Target, the mRNA interferase RelE/StbE from Bacillota: MKKTHKIIIEKKAAKFLASQPPEQQKRLARAISQLPEGNVIPLKGYKSLYRLRVGDYRIIFTIKENELLILVLSIGNRGDVYKKL

Starting binder, a nanobody (VHH) of 123 residues: QVQLQESGGGLVQAGGSLRVSCAASGRTLSDYSVAWFRQAPGKEREFLAAMFGKDITHYGDSVRGRFTISRDYAKNSVDLQLDGLRPEDTAVYYCAAVGPFSFAFGDYQYDYWGQGTQVTVSS

This is the structural model for those sequences.
Amino acid sequence: MKKTHKIIIEKKAAKFLASQPPEQQKRLARAISQLPEGNVIPLKGYKSLYRLRVGDYRIIFTIKENELLILVLSIGNRGDVYKKL
Amino acid sequence: QVQLQESGGGLVQAGGSLRVSCAASGRTLSDYSVAWFRQAPGKEREFLAAMFGKDITHYGDSVRGRFTISRDYAKNSVDLQLDGLRPEDTAVYYCAAVGPFSFAFGDYQYDYWGQGTQVTVSS
């Protein structure tokens, strides 16, 4: 599968990712690298927000198709990730 | 073990562009997180951008929108395209690496460093 989107991770999501155990950092980084593939759904009530599920983690991202860009906005566990929207 | 060498620095007029390159010898950079930093005389080292693993990037606030980090797999390098350069961008530009799959902002978190390449922006 050939990926064409650039992936930028925002500061808050990057800090959360860096705070996780090393094995989880690898797991999350691999899953993010495969975006927009994976266990992805659109977030209800938002036009451009999506959620990727990785085990107990949730990754909130947006896609800017005109720029072939994925912007990772937030990472957290299940309910916690939504509290910061 | 990885050894890093920066290249592509030089003298450029304000508003101009340069591409600096961080090449590795002996090892594939694709397994490392690679960041660019800069240090101007009398200032602290400043984080600019990072490439985490294969293709996940982050930009420091001061350079977002002007600088672009990318991987060149053929050259085994991580490059930083510097656009819209200003005299205040004058500095030694360093690349640094940490592996594997580390995700870091601070210079103290990077294990391998290049010698730096000078970028000078004239008014």

The site consists of a target strand, Ile7 to Ile9, the loop residue Glu10, and helical stretches spanning Lys11 to Ala18 and Gln25 to Ser33. The binder's CDR2 runs alongside the strand, while CDR3 rests phenylalanines on the helices. Numbering is sequential along each chain, with no antibody scheme; residues named here from 52 upward are the binder's, and lower ones the target's. All structures and binding outcomes are computed predictions, and none comes from an assay.

The variant with Asp55 to Gly and Ser102 to His is built from the starting sequence, our first parent, and is predicted to be the weaker binder. Asp55 hydrogen-bonds to the target's Ser33, which a glycine side chain cannot do, while Ser102 only grazes Gln25. The variant has no reliable pose, and neither replacement can be blamed alone.

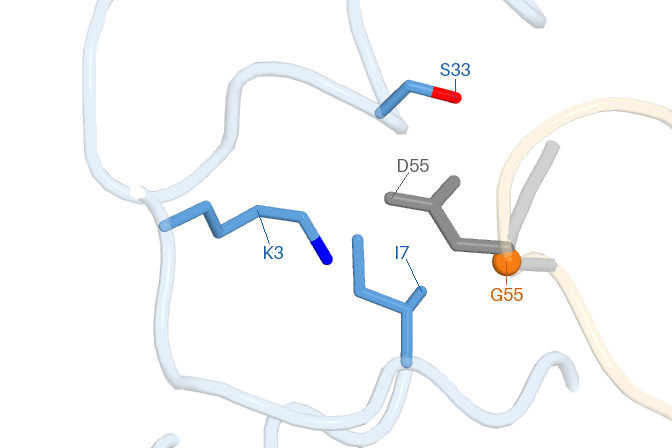
Asp55 to Gly, overlaid on the parent's pose near target Ile7 and Ser33, with the old side chain gray, the new orange and target residues blue. Dashes in these pictures mark polar contacts in a single prediction; some don't hold up in repeat predictions, and the text doesn't count them.

Phe101 to Trp with Phe103 to Trp makes predicted binding weaker. In the parent, Phe101 lies against the target's Lys26, and Phe103 against Leu17 and Ala18. Two larger rings may crowd these helices, though the variant's placement is too uncertain to tell.

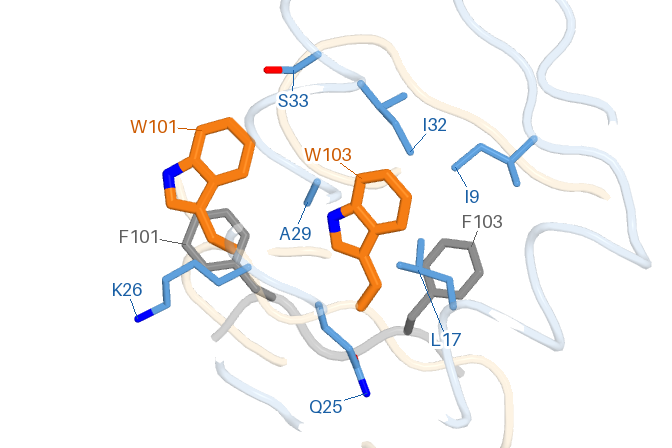
Phe101 to Trp and Phe103 to Trp, with target Leu17, Gln25, Lys26 and Ala29.

For Thr57 to Arg with Phe101 to Tyr, the computation gives weaker binding. Thr57 pairs its backbone with the target's Ile7 and Ile9, as neighboring strands do in a sheet. A long cationic side chain might disturb that pairing, but without a dependable pose its effect cannot be separated from the tyrosine's.

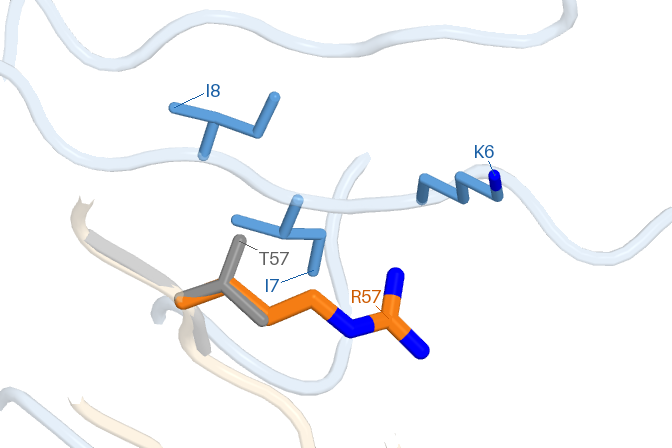
Thr57 to Arg, with target Lys6, Ile7 and Ile8.

Introducing Thr57 to Ala raises predicted affinity greatly. Alanine keeps the backbone hydrogen bonds to the target's Ile7 and Ile9 and gives up threonine's additional bond to the Ile7 backbone. Losing a bond hardly explains the gain; perhaps a smaller side chain lets the strands settle together more easily. This variant becomes the parent sequence.

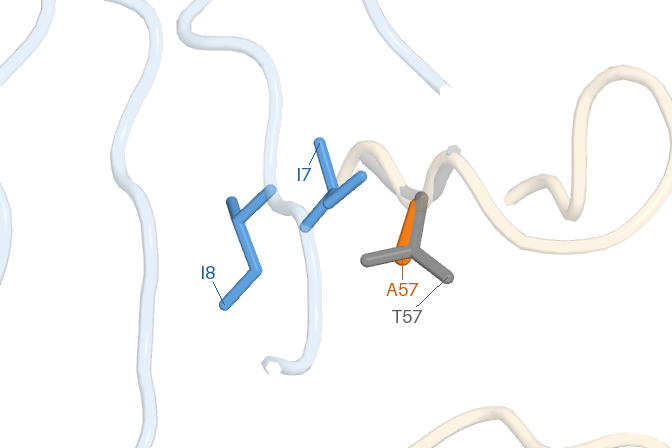
Thr57 to Ala, with target Ile7 and Ile8.

Once His58 to Asp and Phe105 to Asp are made, the binder is expected to grip far more loosely than the parent. His58 hydrogen-bonds to the target's Ile9 backbone and leans on Lys11, while Phe105 covers Ala14 and Lys15. No convincing pose remains, suggesting that acids cannot stand in for both rings, even beside lysines.

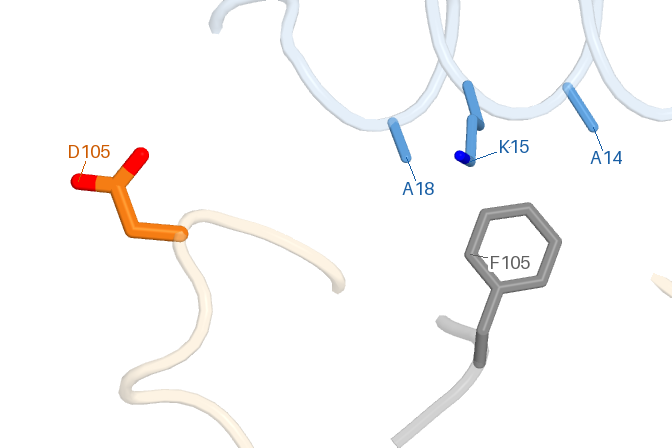
Phe105 to Asp, overlaid on the parent's pose, with target Ala14, Lys15 and Ala18.

The variant carrying Ala57 to Asp and His58 to Thr is, by prediction, a much weaker binder. Both residues hydrogen-bond to the target's strand in the parent, and the variant cannot be placed reliably. A charge beside the paired backbones, the missing histidine ring, or both could be responsible.

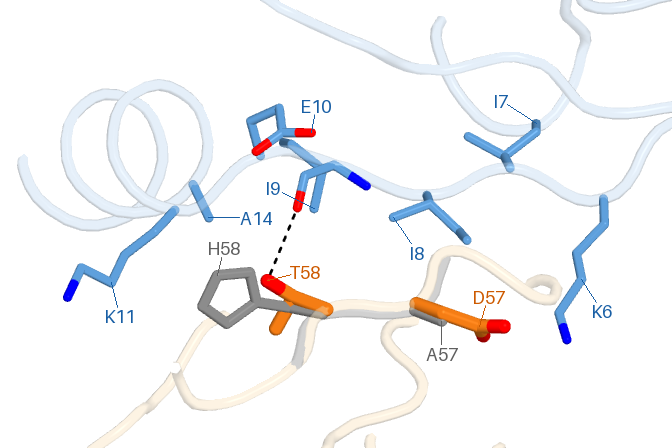
Ala57 to Asp and His58 to Thr, with target Ile7 through Lys11.

Lys54 to Gly with Ser102 to Asn makes modelled binding stronger. Lys54 has no lasting target contact, whereas Gly54 brushes Ser33; Asn102 grazes Gln25 just as serine does. Asp55 meanwhile loses its hydrogen bond and packing with Ser33. These contacts do not explain the gain, although shedding a positive charge may help against a lysine-rich target. Both replacements join Ala57 in the parent sequence.

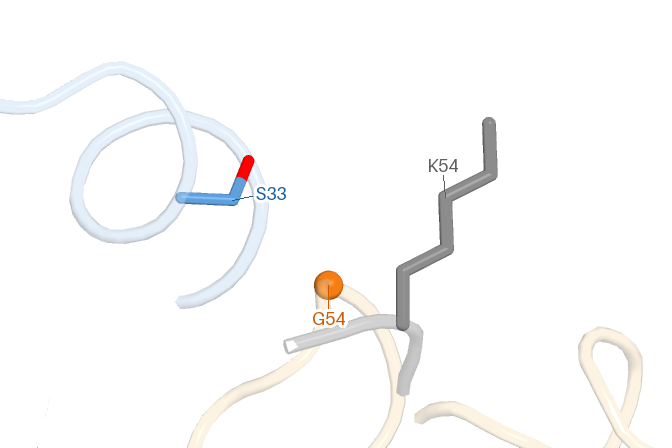
Lys54 to Gly, with target Ser33.

Tyr59 to Phe leaves computed binding essentially unaltered. Either ring rests on the target's Ile8, so the hydroxyl appears dispensable. The parent keeps tyrosine.

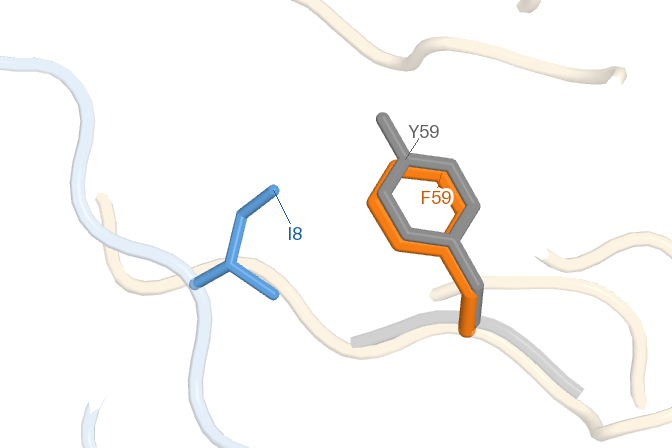
Tyr59 to Phe, with target Ile8.

Introducing Asp55 to Gly, now by itself, lowers predicted affinity sharply. Both residues merely skim the target's Ile7, so direct contacts do not account for the loss. Aspartate may steady the loop, which would otherwise have three consecutive glycines, or its charge may suit the basic target.

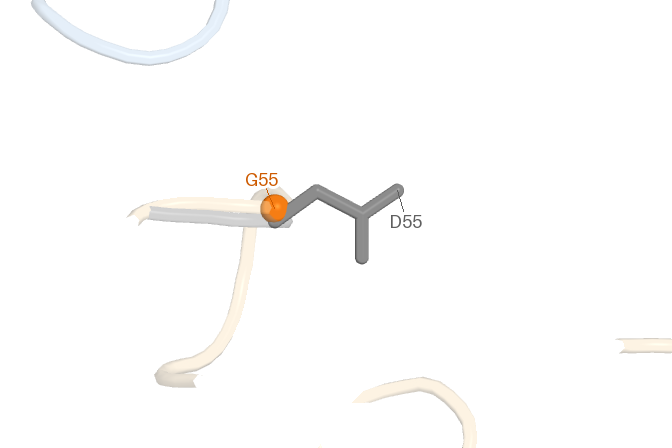
Asp55 to Gly, with no target residue close enough to draw.

With Asp55 to Asn and Ile56 to Pro, the binder should, by computation, grip far more loosely. Ile56 nestles among the target's Ile7, Ile9, Ala29 and Ile32, a hydrophobic patch between strand and helix. Proline would cover less of it and constrain the backbone, but the variant has no trustworthy pose and also lacks the aspartate.

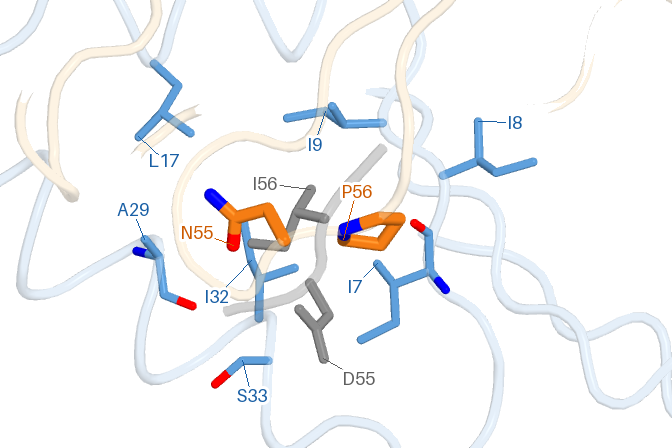
Asp55 to Asn and Ile56 to Pro, overlaid on the parent's pose, with target Ile7, Ile9, Ala29 and Ile32.

The variant combining Asp55 to Gln and Tyr59 to Met is predicted to be weaker than the parent. Glutamine reaches beyond the target's Ile7 to Thr4, His5 and Ser33, but touches all of them only lightly. Methionine fails to hold tyrosine's contact with Ile8. Either the lost charge or the lost packing could matter.

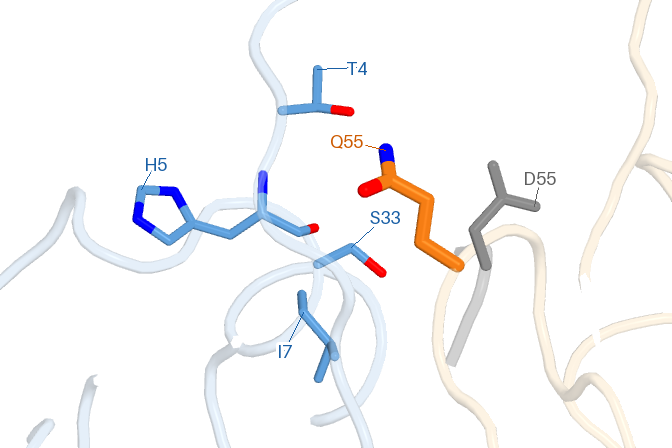
Asp55 to Gln, with target Thr4, His5, Ile7 and Ser33.

Ile56 to Arg makes predicted binding much weaker. Isoleucine's fit against the target's Ile7, Ile9, Ala29 and Ile32 gives way to no well-defined pose. Here the replacement stands alone, and the likely cause is a long, charged side chain where compact hydrocarbon is needed.

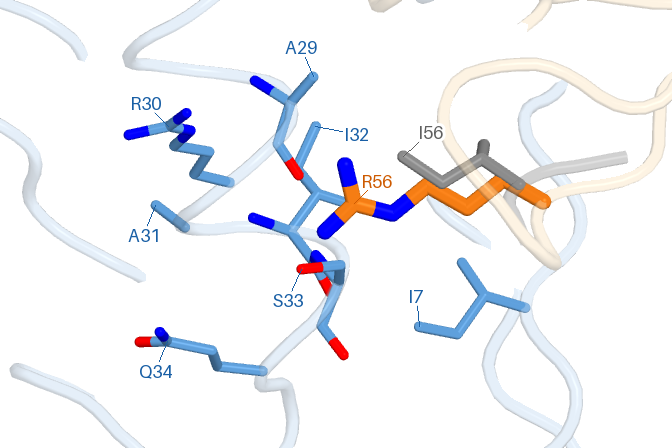
Ile56 to Arg, overlaid on the parent's pose, with target Ile7, Ala29, Ile32 and Ser33.

Computed binding for Tyr59 to Ile is about the same as the parent's. Steady contact with the target's Ile8 disappears, while the binder's Phe52 picks up packing on Ile9. Position 59 thus seems tolerant, which hints that glutamine was the costlier replacement in the Gln55 and Met59 pair. Tyrosine stays.

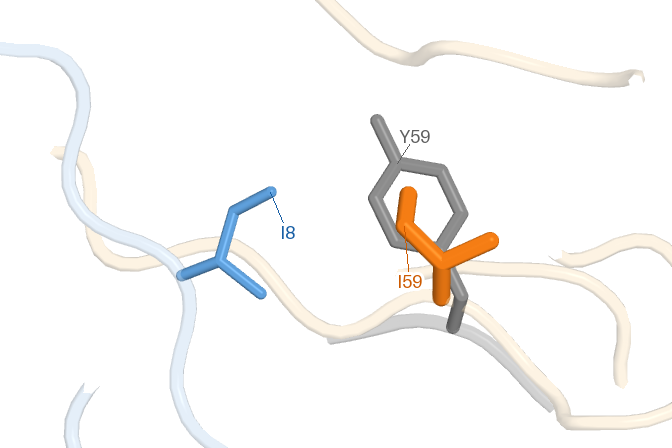
Tyr59 to Ile, with target Ile8.

Introducing His58 to Tyr and Phe101 to Tyr keeps predicted affinity about level. Tyr58 loses the hydrogen bond to the target's Ile9 backbone but retains packing on Ile9, Lys11 and Ala14, adding Glu10. Tyr101 covers Lys26, Ala29 and Arg30 as phenylalanine does. Flat rings appear acceptable at both positions, though opposing effects could cancel. The parent is unchanged.

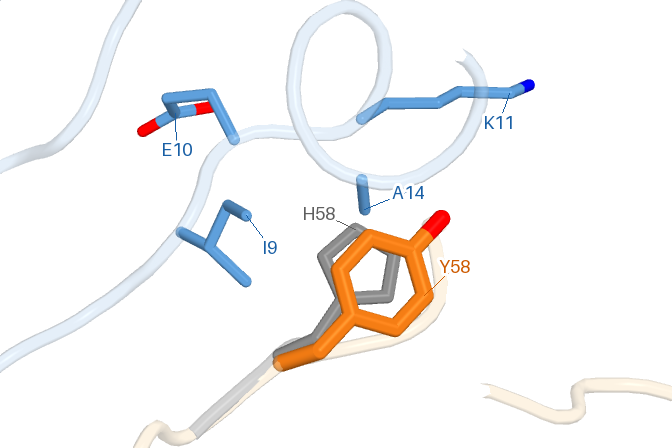
His58 to Tyr, with target Ile9, Glu10, Lys11 and Ala14.

Once Phe101 to Leu is made, the modelled grip is looser than the parent's. Packing on the target's Lys26, Ala29 and Arg30 dwindles to glancing contact with Gln25, Lys26 and Ala29. Hydrophobicity alone seems insufficient: a ring offers a broader face to the long lysine and arginine side chains.

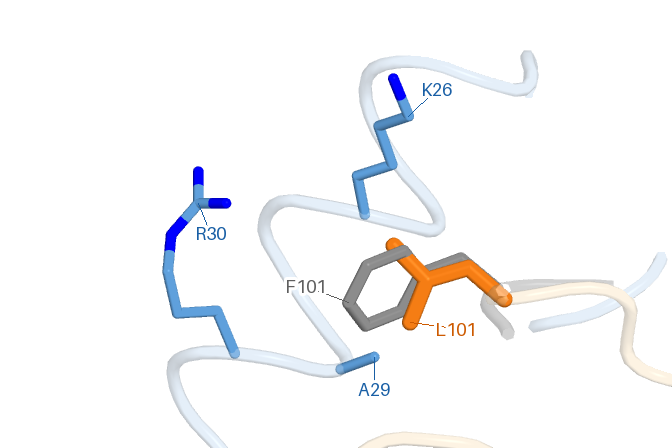
Phe101 to Leu, with target Lys26, Ala29 and Arg30.

The variant with Asp55 to Ser and Phe101 to Arg is predicted to be far weaker. Ser55 gains a hydrogen bond to the target's Ser33, but Arg101 keeps none of the ring's steady contacts, perhaps repelled by Lys26 and Arg30. Both replacements make the binder more positive, and their shares of the loss are unknown.

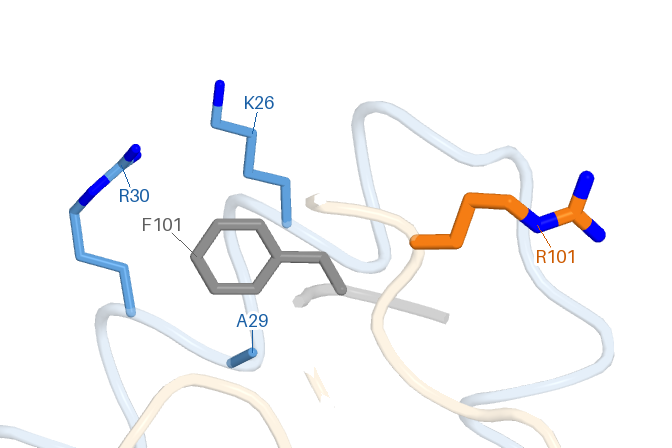
Phe101 to Arg, with target Lys26, Ala29 and Arg30.

His58 to Arg makes computed binding far weaker. Histidine bonds to the target's Ile9 backbone and fits against Ile9, Lys11 and Ala14, whereas the arginine variant finds no reliable pose. Since tyrosine was tolerated in a pair, the loss probably reflects the missing ring or the positive charge beside Lys11 more than the hydrogen bond.

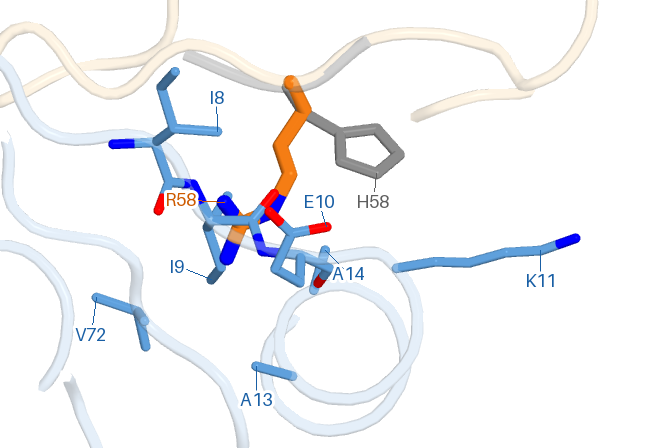
His58 to Arg, overlaid on the parent's pose, with target Ile9, Lys11 and Ala14.

For Phe103 to Tyr, the prediction is weaker binding. Both rings contact the target's Leu17, Ala18, Gln25 and Ala29, and the binder's Phe52 gains packing on Ile9, so the contacts do not explain the decline. This largely nonpolar surface may have little room for a hydroxyl, or no partner for it.

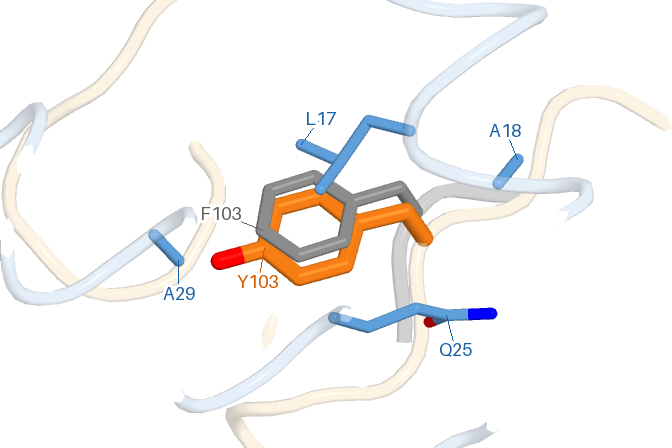
Phe103 to Tyr, with target Leu17, Ala18, Gln25 and Ala29.

The best design overall carries Lys54 to Gly, Thr57 to Ala and Ser102 to Asn. It is predicted to bind far more strongly than the starting sequence, with moderate confidence in its modelled interface.

Final sequence: QVQLQESGGGLVQAGGSLRVSCAASGRTLSDYSVAWFRQAPGKEREFLAAMFGGDIAHYGDSVRGRFTISRDYAKNSVDLQLDGLRPEDTAVYYCAAVGPFNFAFGDYQYDYWGQGTQVTVSS

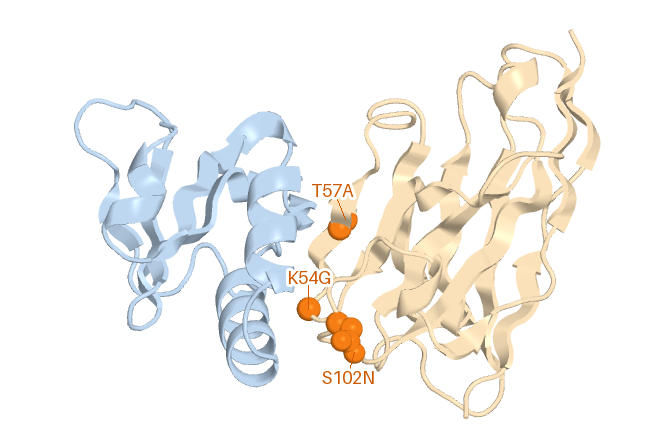
The whole final complex, with the target pale blue, the binder pale orange and side chains that differ from the start as orange spheres.

The predictions favor a binder whose CDR2 pairs with the target's Ile7 and Ile9 through a small residue at 57, alanine being the best tried. Beside it, they favor isoleucine at 56 for the hydrophobic patch and a ring such as histidine at 58. Aspartate is preferred at 55 despite its slight contact, Gly54 and Asn102 are favored as a pair, and position 59 is forgiving.

On the helices, the predictions favor a six-membered aromatic ring at 101 and plain phenylalanine at 103. Phe105 covers the target's Ala14 and Ala18, and the framework's Asp61 and Arg64 form salt bridges with its Lys11 and Glu10, though none of these three was tested alone. Avoid arginine at 56 or 58, glycine at 55, leucine at 101 and tyrosine at 103. On the less certain evidence of paired replacements, also avoid proline at 56, charges at 57, 101 or 105, aspartate or threonine at 58, and tryptophans at both 101 and 103.